The target is a putative transcriptional regulator.

Target sequence: MNANLAPKKLRVRASVLDQARRLCGFTSDEQLGAELGLSSTTVRNLRHGRTSPTLITALKISRLAGVPIEGLIVEQADESAPAA

Starting antibody Fv, with heavy (HC) and light (LC) chains each numbered sequentially: VH: EVQLVESGPALVKPTQTLTLTCSFSGFSLSTLGVILSWIRQPPGKALEWLALILKLSNDYYITYSSSLKTRLTISKDTSKSQVVLTMTNMDPVDTATYYCARSIPDFEYNSHYVDLWGRGTLVTVSS VL: QPVLTQPPSASGTPGQRVTISCSGSSSNIGDGGVSWYQQVPGTAPKLLIYGNSERPSGVPDRFSGSKSATSASLAISGLQSEDEADYYCAATDNSLGSAVVFGGGTKLTVL

Here is the predicted structure of the unmutated complex.
Amino acid sequence: MNANLAPKKLRVRASVLDQARRLCGFTSDEQLGAELGLSSTTVRNLRHGRTSPTLITALKISRLAGVPIEGLIVEQADESAPAA
Amino acid sequence: EVQLVESGPALVKPTQTLTLTCSFSGFSLSTLGVILSWIRQPPGKALEWLALILKLSNDYYITYSSSLKTRLTISKDTSKSQVVLTMTNMDPVDTATYYCARSIPDFEYNSHYVDLWGRGTLVTVSS
Amino acid sequence: QPVLTQPPSASGTPGQRVTISCSGSSSNIGDGGVSWYQQVPGTAPKLLIYGNSERPSGVPDRFSGSKSATSASLAISGLQSEDEADYYCAATDNSLGSAVVFGGGTKLTVL
């Protein structure tokens, strides 16, 4: 399988973020964001598919949610404008 | 018991395609956060990172060196225990020791680092 | 050619302290952790420092690392003859899909 043109873009499923909050006992995206080193705005943008996490952030989310990284979507298409 | 072993031809002619196989044991690419990289080193020169691969459930996340990306392909051919690197249009300047390497995420610093190197395999490209 | 800048050589006498610098940019060292690798000639590199300053098991505490802004430093105190090797810094560039960038290497000679 050839994937040699550009780095793929990751997306985070909202359900994975919800699972991470549930397992960590977080009641808000602000609490989840603090754990990830991200603002609540950035977490909301991830939740709605507006922005990509870095690979390492994606791996951390997968760890907190207790799921394999397959809960993430890999894309190579243009991203929507981020709301950073 | 954890190890990485590179295999492939020792000699390649200019313009040929190089195929290298990394065989690994004692760990699985299915383990969360295991990243496998290819790195090369021309004789007497610096290390150069080539590519990484990380397994997803039904797919792979792959990044190539921006300078070499049109010549590189990583594939997983037959099992979770092997990764294959293909490099097209070889040239004498590509003479190097090629390493397979395992990286581990460092979540505190948004990075990864190599914790295990293969022995390397020397590939000479000679006209 | 290498993305990170290191001095090409360094030297010291046994017992001295030597430092090796590594200079990068906001997209690599400034945004992520630095690792250092020791390579004895004819062998594969081995991990010496990760996370800017952490030592893996088996690395003596006379090796230490630090980072400030877009630069990093490896220090070797109590220099020993077996420390003669090449030393490489590395960082992650997350803007390039977590690509790894290396320094050009520093050849350390123990006089």
């Amino acid at each position: 399988m050839n994937a040699n043109l550009a780095p793929k873009k990751l997306r985070v499923r909202a359900s994975v973020l919800d699972q991470a909050r549930r397992l960590c006992g977080f009641t808000s995206d602000e609490q989840l964001g603090a754990e990830l080193g991200l603002s609540s705005t950035t977490v909301r943008n991830l939740r709605h598919g507006r922005t990509s996490p870095t690979l390492i952030t994606a791996l951390k989310i997968s760890r907190l949610a207790g799921v394999p990284i397959e809960g993430l979507i890999v894309e190579q298409a243009d991203e929507s404008a981020p709301a950073a | 018991e954890v190890q990485l072993v590179e295999s492939g031809p020792a000699l390649v002619k200019p313009t040929q395609t190089l195929t290298l196989t990394c065989s690994f044991s004692g760990f699985s690419l299915s383990t969360l956060g295991v990243i496998l990289s290819w790195i090369r080193q021309p004789p007497g020169k610096a290390l150069e990172w080539l590519a990484l691969i990380l397994k997803l459930s039904n797919d792979y996340y792959i990044t190539y060196s921006s300078s070499l990306k049109t010549r590189l392909t990583i594939s997983k051919d037959t099992s979770k225990s092997q990764v294959v690197l293909t490099m097209t249009n070889m040239d004498p300047v590509d003479t190097a020791t090629y390493y397979c390497a395992r990286s581990i995420p460092d979540f505190e610093y948004n990075s990864h680092y190599v914790d295990l190197w293969g022995r390397g395999t020397l590939v000479t490209v000679s006209s | 050619q290498p993305v990170l800048t290191q001095p090409p050589s360094a030297s010291g006498t046994p017992g001295q302290r030597v430092t090796i610098s590594c200079s990068g940019s906001s997209s690599n060292i400034g945004d992520g952790g630095v690792s250092w690798y020791q390579q004895v000639p004819g062998t594969a590199p081995k991990l010496l420092i990760y996370g800017n300053s952490e030592r893996p098991s088996g690395v003596p505490d006379r090796f230490s690392g630090s980072k400030s802004a877009t630069s990093a430093s490896l220090a070797i105190s109590g220099l020993q003859s077996e420390d003669e090797a090449d030393y490489y810094c590395a960082a992650t560039d997350n803007s390039l899909g977590s690509a790894v960038v290396f320094g050009g290497g520093t050849k350390l000679t123990v006089l």

All structures and binding outcomes described here were computed by a predictive model, and none was measured.

## Design 1

The first design combined HC S111->G, at a serine that grazed target I56, with LC S98->V, at one that packed against target L55. Our calculations indicated that the pair strongly disfavored complex formation, and the starting antibody remained the current lead. No reliable pose emerged. Glycine may have loosened CDR-H3, or valine may have removed a useful polar group.

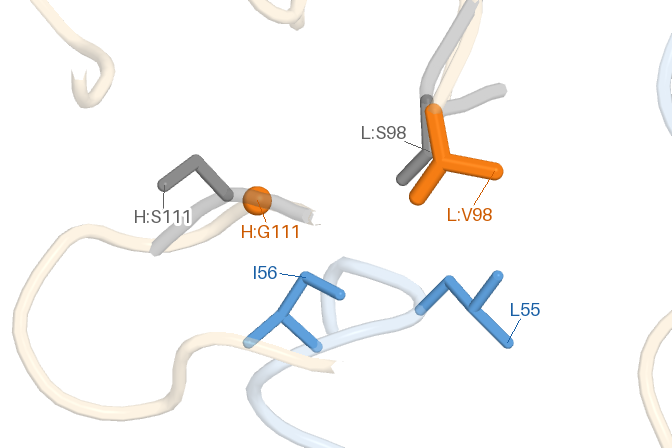
LC S98->V and HC S111->G are overlaid on the earlier pose near target L55 and I56, with old side chains gray, new ones orange and target residues blue. In every panel, a dashed line is a polar contact in that particular model; the text follows the consensus of the predictions, so the two can differ.

## Design 2

HC L32->F and HC G33->P altered CDR-H1, where L32 lay against target S62 and R63 and G33 brushed target L59. With both in the sequence, predicted affinity was higher, and this became the current lead. F32 made no steady contact, and P33 still only brushed L59. In CDR-H2, however, HC L52 gained packing on target L55, HC L56 moved from target I69 to I73, and HC S57 hydrogen-bonded to target E70. The benefit was probably indirect, perhaps through a change in loop shape.

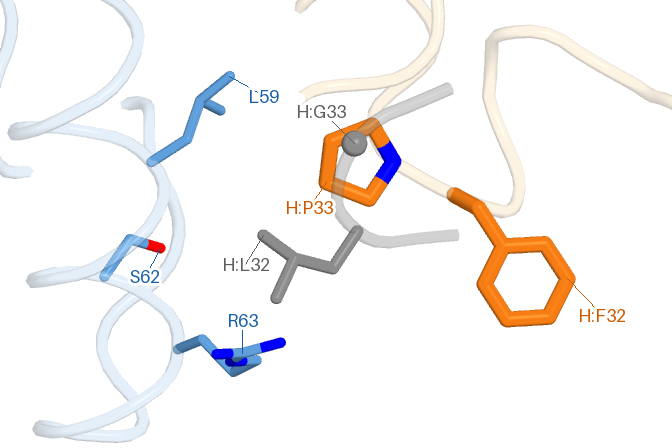
HC L32->F and G33->P are shown with target L59, S62 and R63.

## Design 3

HC P33->F replaced the proline near target L59, and HC L56->Y replaced a CDR-H2 leucine packed against target K8, E70 and I73. The variant was expected to bind far less tightly than the current lead and was dropped. The model could not place it confidently. Two new aromatic rings may have been too bulky for these sites.

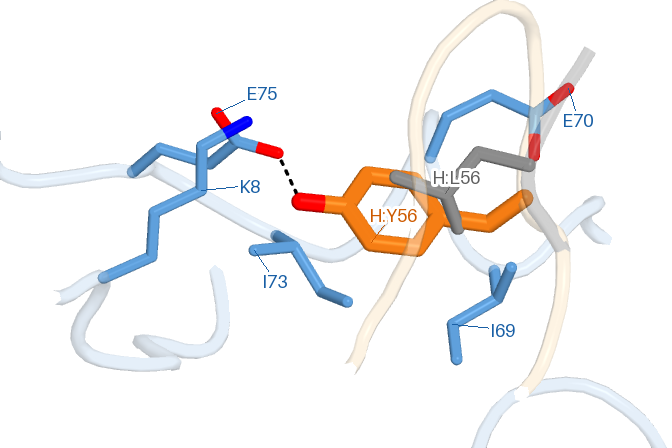
HC L56->Y is shown with target K8, I69, E70, I73 and E75.

## Design 4

This design carried HC P33->G, HC D59->S and LC N94->S. P33 lay near target L59, D59 formed a salt bridge with target K8 while sitting close to the like-charged E75, and N94 packed on target T54. The calculations indicated that the trio greatly disfavored binding, so the lead stood. There was no dependable pose to inspect, but serine cannot form a salt bridge, making that loss a plausible cause.

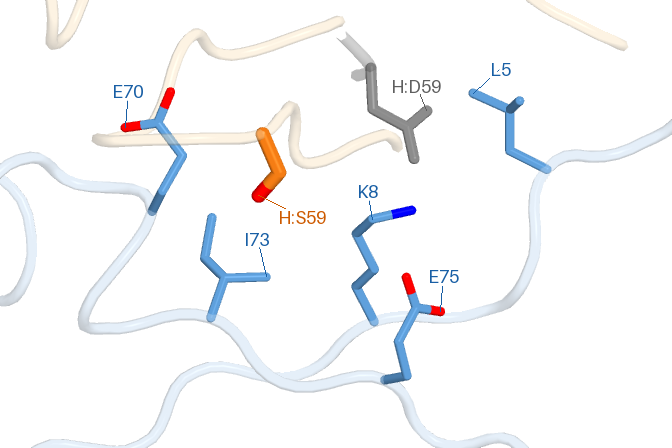
HC D59->S is overlaid on the earlier pose beside target K8, E70 and E75.

## Design 5

HC L56->K changed the leucine against target K8, E70 and I73, while HC F107->D changed a CDR-H3 ring resting on target I56, L59, K60 and R63. Predicted affinity fell sharply, and neither was kept. No convincing complex formed. Although each new charge had an opposite charge nearby, pairing them probably could not repay the lost hydrophobic packing.

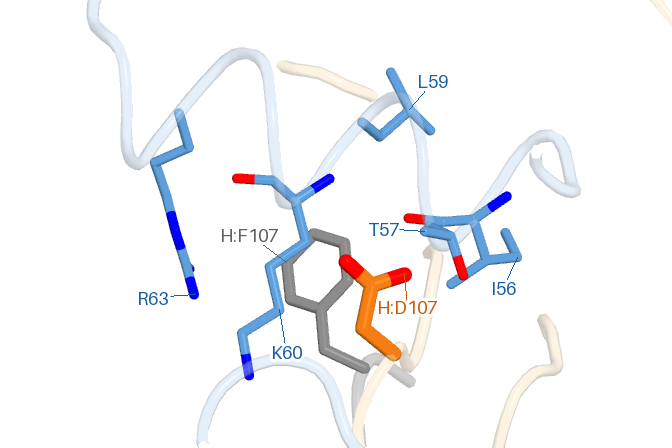
HC F107->D is overlaid on the earlier pose among target I56, L59, K60 and R63.

## Design 6

HC D59->G, HC N110->I and LC N94->H were tried together. D59 paired with target K8, N110 hydrogen-bonded to target T54 and T57, and N94 touched T54. The variant was predicted to bind much more weakly than the current lead and was discarded. Its pose was uncertain, but glycine and isoleucine cannot make the polar side-chain contacts of the residues they replaced, which likely mattered.

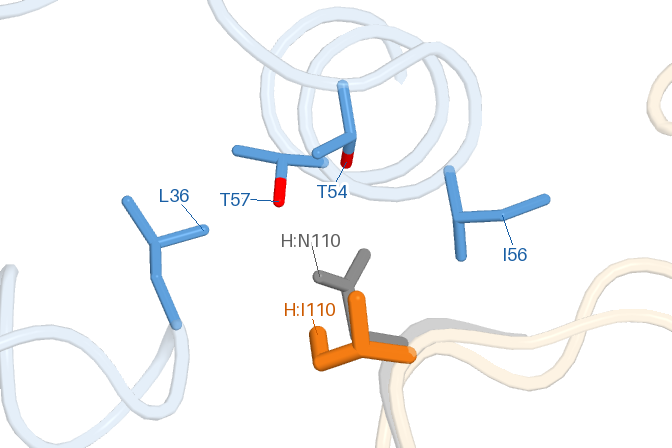
HC N110->I is overlaid on the earlier pose near target T54 and T57.

## Design 7

HC I35->Y altered a CDR-H1 residue that skimmed target L55, I56 and L59. It came with HC L56->E, at the contact with target K8, E70 and I73, and HC F107->W, at the ring on target I56, L59, K60 and R63. In the calculations, this set heavily disfavored complex formation, leaving the lead in place. No trustworthy pose resulted. The larger rings may have crowded the target helix, or E56 may have been repelled by target E70.

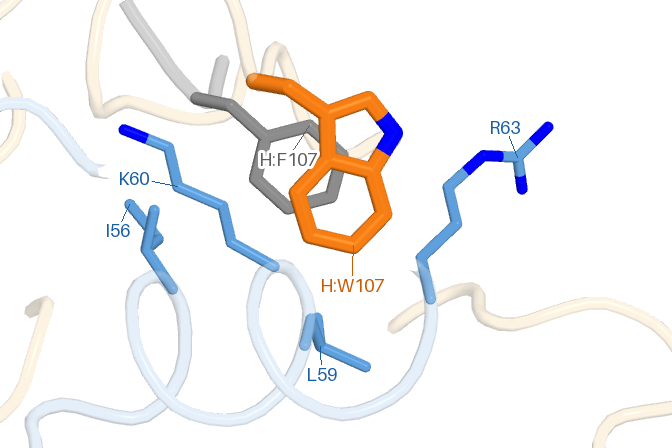
HC F107->W is shown with target I56, L59, K60 and R63.

## Design 8

HC H112->Y changed a CDR-H3 histidine packed on target I56, and LC S98->D changed a CDR-L3 serine that now only grazed target T54, L55 and I56. Once both were present, modelled affinity rose, and the design became the current lead.

Y112 kept the packing and added a hydrogen bond to the I56 backbone. D98 packed on T54 and L55 and hydrogen-bonded to the backbone of L55 and I56. These two target residues appear to begin a helix, where exposed backbone NH groups and a partial positive charge would suit an aspartate. HC F107 also gained a backbone hydrogen bond to target K60, while HC S57 lost its bonds to target E70. The credit could not be divided between the substitutions.

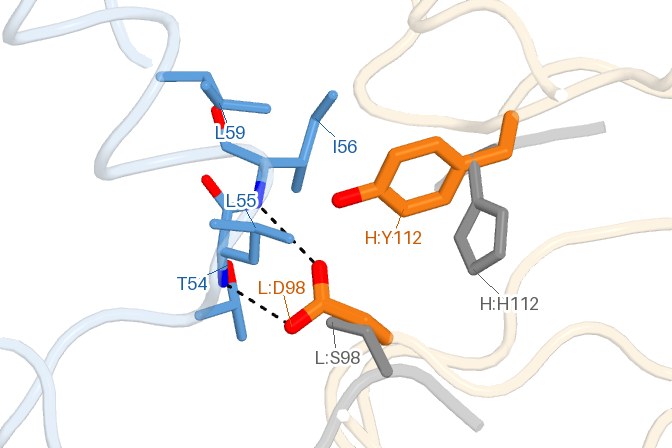
LC S98->D and HC H112->Y are shown with target T54, L55, I56 and L59.

## Design 9

Within CDR-H2, HC L54->K replaced a leucine packed on target L55 and I69, and HC D59->N replaced the partner of target K8. This variant was expected to bind far more weakly than the current lead and was set aside. The model found no reliable arrangement. Placing a charge on a hydrophobic patch and neutralizing a salt bridge could each have been costly.

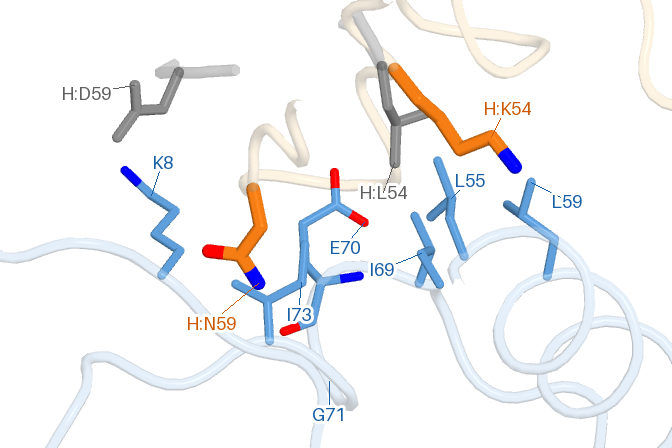
HC L54->K and D59->N are overlaid on the earlier pose near target K8, L55 and I69.

## Design 10

HC Y61->S changed a CDR-H2 tyrosine spanning target K8, K9, L10, L55 and I73. HC Y112->W and LC D98->S changed the residues bonded to the target backbone at L55 and I56. Our calculations indicated that the combination strongly disfavored binding, so it was not retained. S61 barely reached K8 and L10, and S98 packed only on target T54. W112 packed against target L55, I56 and L59 but made no hydrogen bond. Its extra surface apparently could not offset the missing tyrosine ring at 61 and the lost backbone bonds.

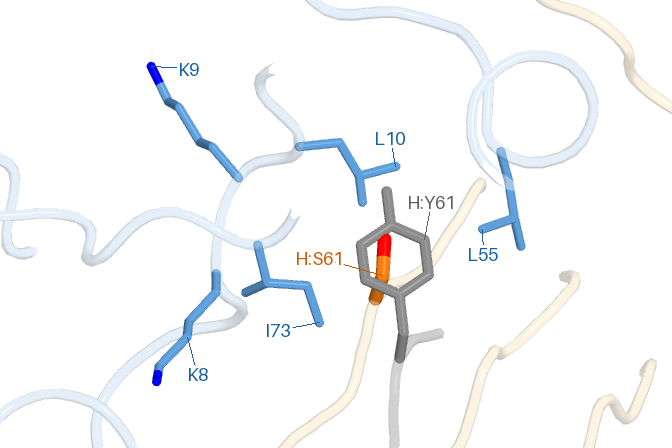
HC Y61->S is shown with target K8, K9, L10, L55 and I73.

## Design 11

HC P33->G was paired with HC N58->T. The proline now packed on target L59, whereas N58 had no steady contact. Predicted affinity was essentially unchanged, and the lead was kept. Neither new residue held onto the target, but HC F32 settled against target L59 and R63, perhaps compensating. This tolerance suggested that the other two substitutions were behind the drop in design 4.

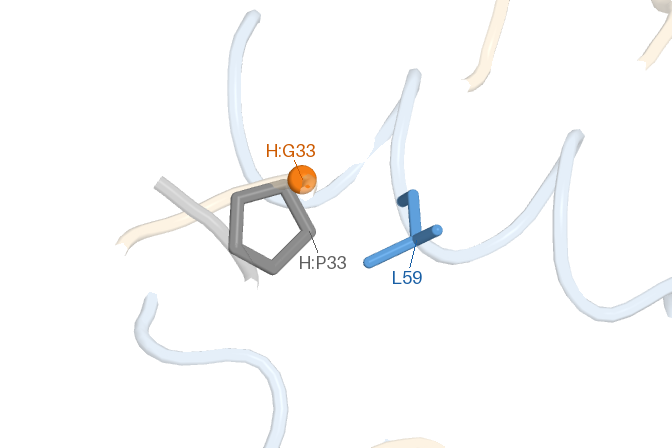
HC P33->G is shown beside target L59.

## Design 12

HC F107->W enlarged the ring on target I56, L59, K60 and R63, and LC D98->L replaced the aspartate bonded to the backbone of target L55 and I56. The variant was predicted to bind much less tightly than the current lead and was abandoned. No credible pose was obtained. Leucine's side chain cannot accept hydrogen bonds, and tryptophan may have fitted poorly, as suspected in design 7.

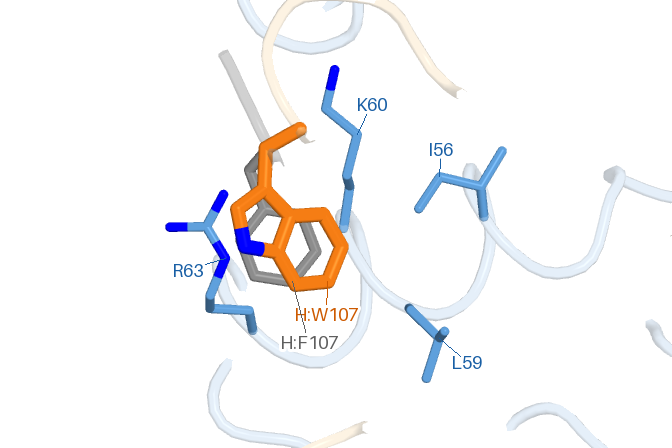
HC F107->W is shown against target I56, L59, K60 and R63.

## Design 13

This design introduced HC L54->I, HC D59->N and HC Y112->G, at residues that respectively packed on target L55 and I69, paired with target K8, and bonded to target I56. The calculations indicated that the set greatly disfavored complex formation, and the lead stood. I54 retained only L55, N59 just grazed K8, and G112 made no steady contact. HC F107 and LC D98 also lost interactions with I56, suggesting that the tyrosine had helped organize its neighbors.

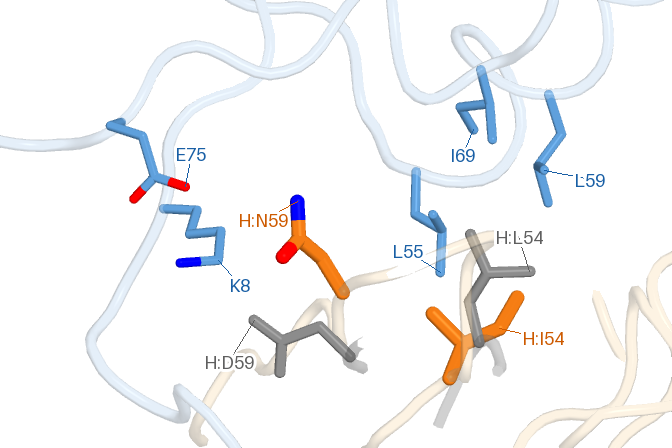
HC L54->I and D59->N are shown with target K8, L55 and I69.

## Design 14

In CDR-H3, HC D106->N changed a residue that brushed target I56, and HC N110->D changed one now hydrogen-bonded to target K60 and the backbone of target L36. With both substitutions, computed affinity stayed about level, and neither was carried forward. N106 remained peripheral. D110 formed a salt bridge with K60, but the L36 bond and the backbone bond from HC F107 to K60 disappeared. Gains and losses seemed to cancel.

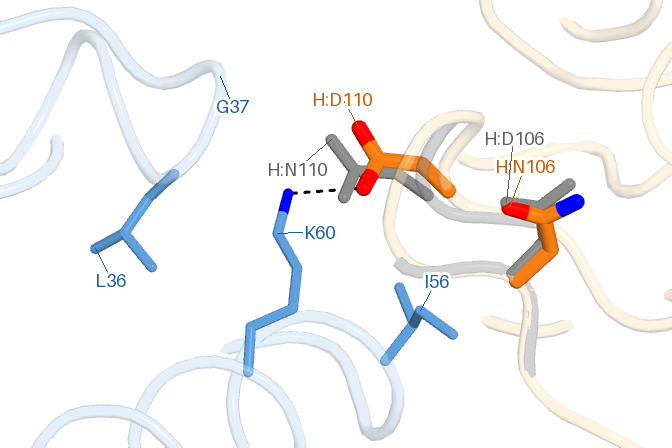
HC N110->D and D106->N are shown with target L36, G37, I56 and K60.

## Design 15

HC D59->N, at the salt bridge to target K8, was combined with LC G97->L, at a CDR-L3 glycine that skimmed target T54. This variant was expected to bind far less tightly than the current lead and was dropped. N59 still packed on K8 but had no charge to pair with it, and L97 made no steady contact. As asparagine closely matches aspartate in size, this pointed to the importance of the charge, although replacing the glycine could also have strained its loop.

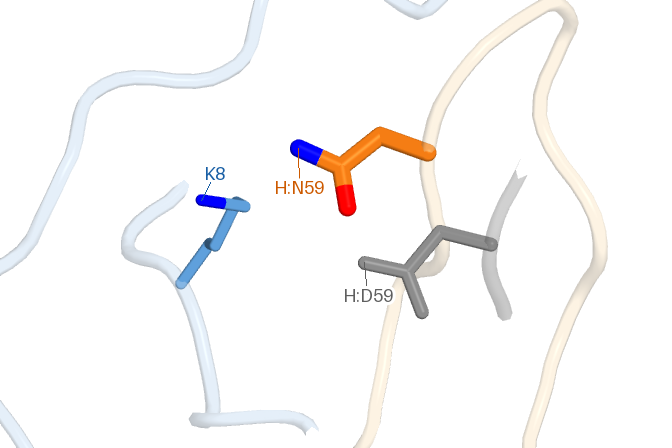
HC D59->N is shown beside target K8.

## Design 16

HC Y61->Q, HC N110->W and LC D98->L came together. Y61 covered target K8, K9, L10, L55 and I73, N110 bonded to target L36 and K60, and D98 bonded to target L55 and I56. Our calculations indicated that binding was heavily disfavored, so the lead was unchanged. The model produced no dependable pose, probably because a broad aromatic contact and two polar anchors were replaced at once.

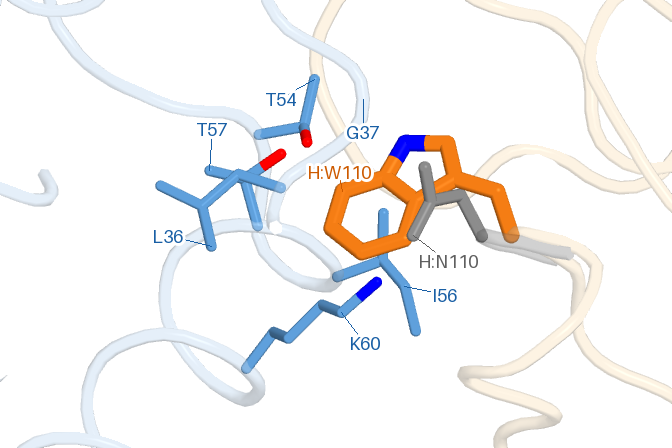
HC N110->W is overlaid on the earlier pose near target L36, T54 and K60.

## Design 17

HC F32->V and HC P33->L altered residues packed on target I69 and L59, respectively, and HC K55->S altered one with no steady contact. Once all three were in the sequence, predicted affinity was higher, and this became the current lead. V32 and S55 made no steady contacts, and L33 only grazed L59 and I69. Elsewhere, HC L56 gained packing on I69, HC D59 packed on target I73, and HC Y60 hydrogen-bonded to the backbone of target A6. The new residues' own contacts did not explain the gain, which may have come from CDR-H2 seating better.

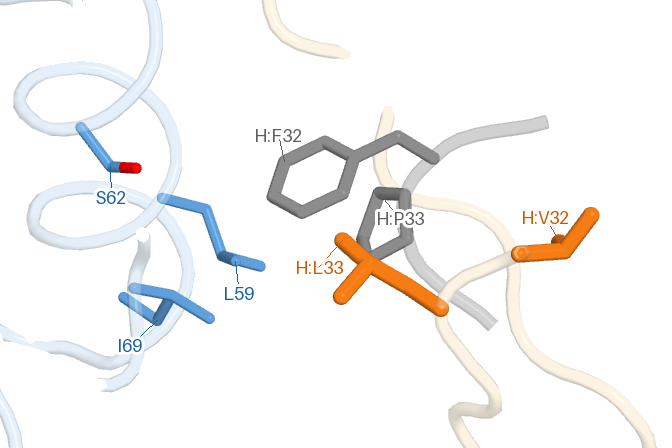
HC P33->L and F32->V are shown with target L59, S62 and I69.

## Design 18

HC D106->E lengthened a side chain that brushed target I56, and HC F107->I replaced the ring on target I56, L59, K60 and R63. The variant was predicted to bind about as well as the current lead, which was retained. E106 stayed peripheral. I107 still packed on L59, K60 and R63, although the I56 contact was lost, as were the hydrogen bonds from HC 107 and 110 to K60. A medium-sized hydrophobic side chain therefore seemed sufficient here.

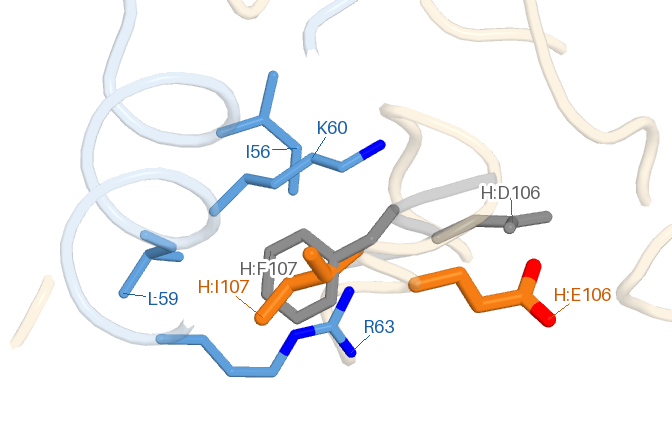
HC F107->I and D106->E are shown with target I56, L59, K60 and R63.

## The final design

Design 17 was the best overall, with a confidently modelled interface and far better predicted binding than the start. Its net substitutions were HC L32->V, G33->L, K55->S and H112->Y, and LC S98->D.

Final sequence: VH: EVQLVESGPALVKPTQTLTLTCSFSGFSLSTVLVILSWIRQPPGKALEWLALILSLSNDYYITYSSSLKTRLTISKDTSKSQVVLTMTNMDPVDTATYYCARSIPDFEYNSYYVDLWGRGTLVTVSS VL: QPVLTQPPSASGTPGQRVTISCSGSSSNIGDGGVSWYQQVPGTAPKLLIYGNSERPSGVPDRFSGSKSATSASLAISGLQSEDEADYYCAATDNSLGDAVVFGGGTKLTVL

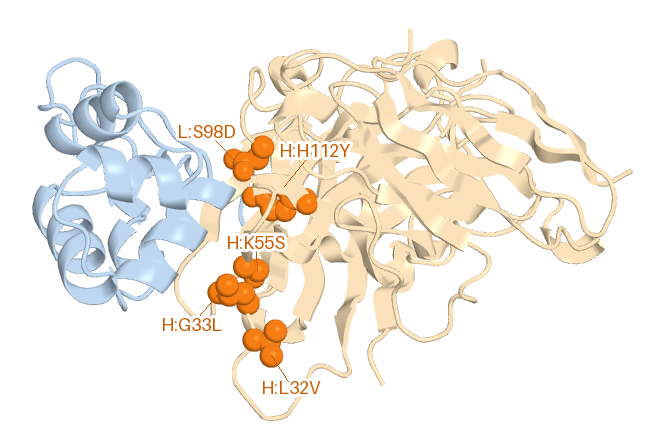
The whole final complex is shown with the target pale blue, the binder pale orange and side chains that differ from the start as orange spheres.

## What this target wants

The predictions favor a binder that combines hydrophobic packing with well-placed polar groups. They favor aspartate at LC 98 and tyrosine at HC 112 to hydrogen-bond to the target backbone at L55 and I56. HC 107 suits phenylalanine or isoleucine against target L59, K60 and R63, and HC 110 suits asparagine or aspartate facing K60.

In CDR-H2, they favor leucines at HC 54 and 56 over target L55, I69 and E70, aspartate at HC 59 to pair with target K8, and tyrosine at HC 61 across target K8, K9, L10 and L55. HC Y60 and nearby framework residues extend the interface along target N4, L5 and A6. HC 32, 33 and 106 appear more tolerant, and changes in CDR-H1 may help indirectly.

The predictions argue against removing the charge at HC 59, putting charges at HC 54, 56 or 107, using tryptophan at HC 107, shrinking HC 61 or 112, or placing nonpolar side chains at LC 98 or HC 110. Because every design carried several substitutions, each of these preferences remains an inference.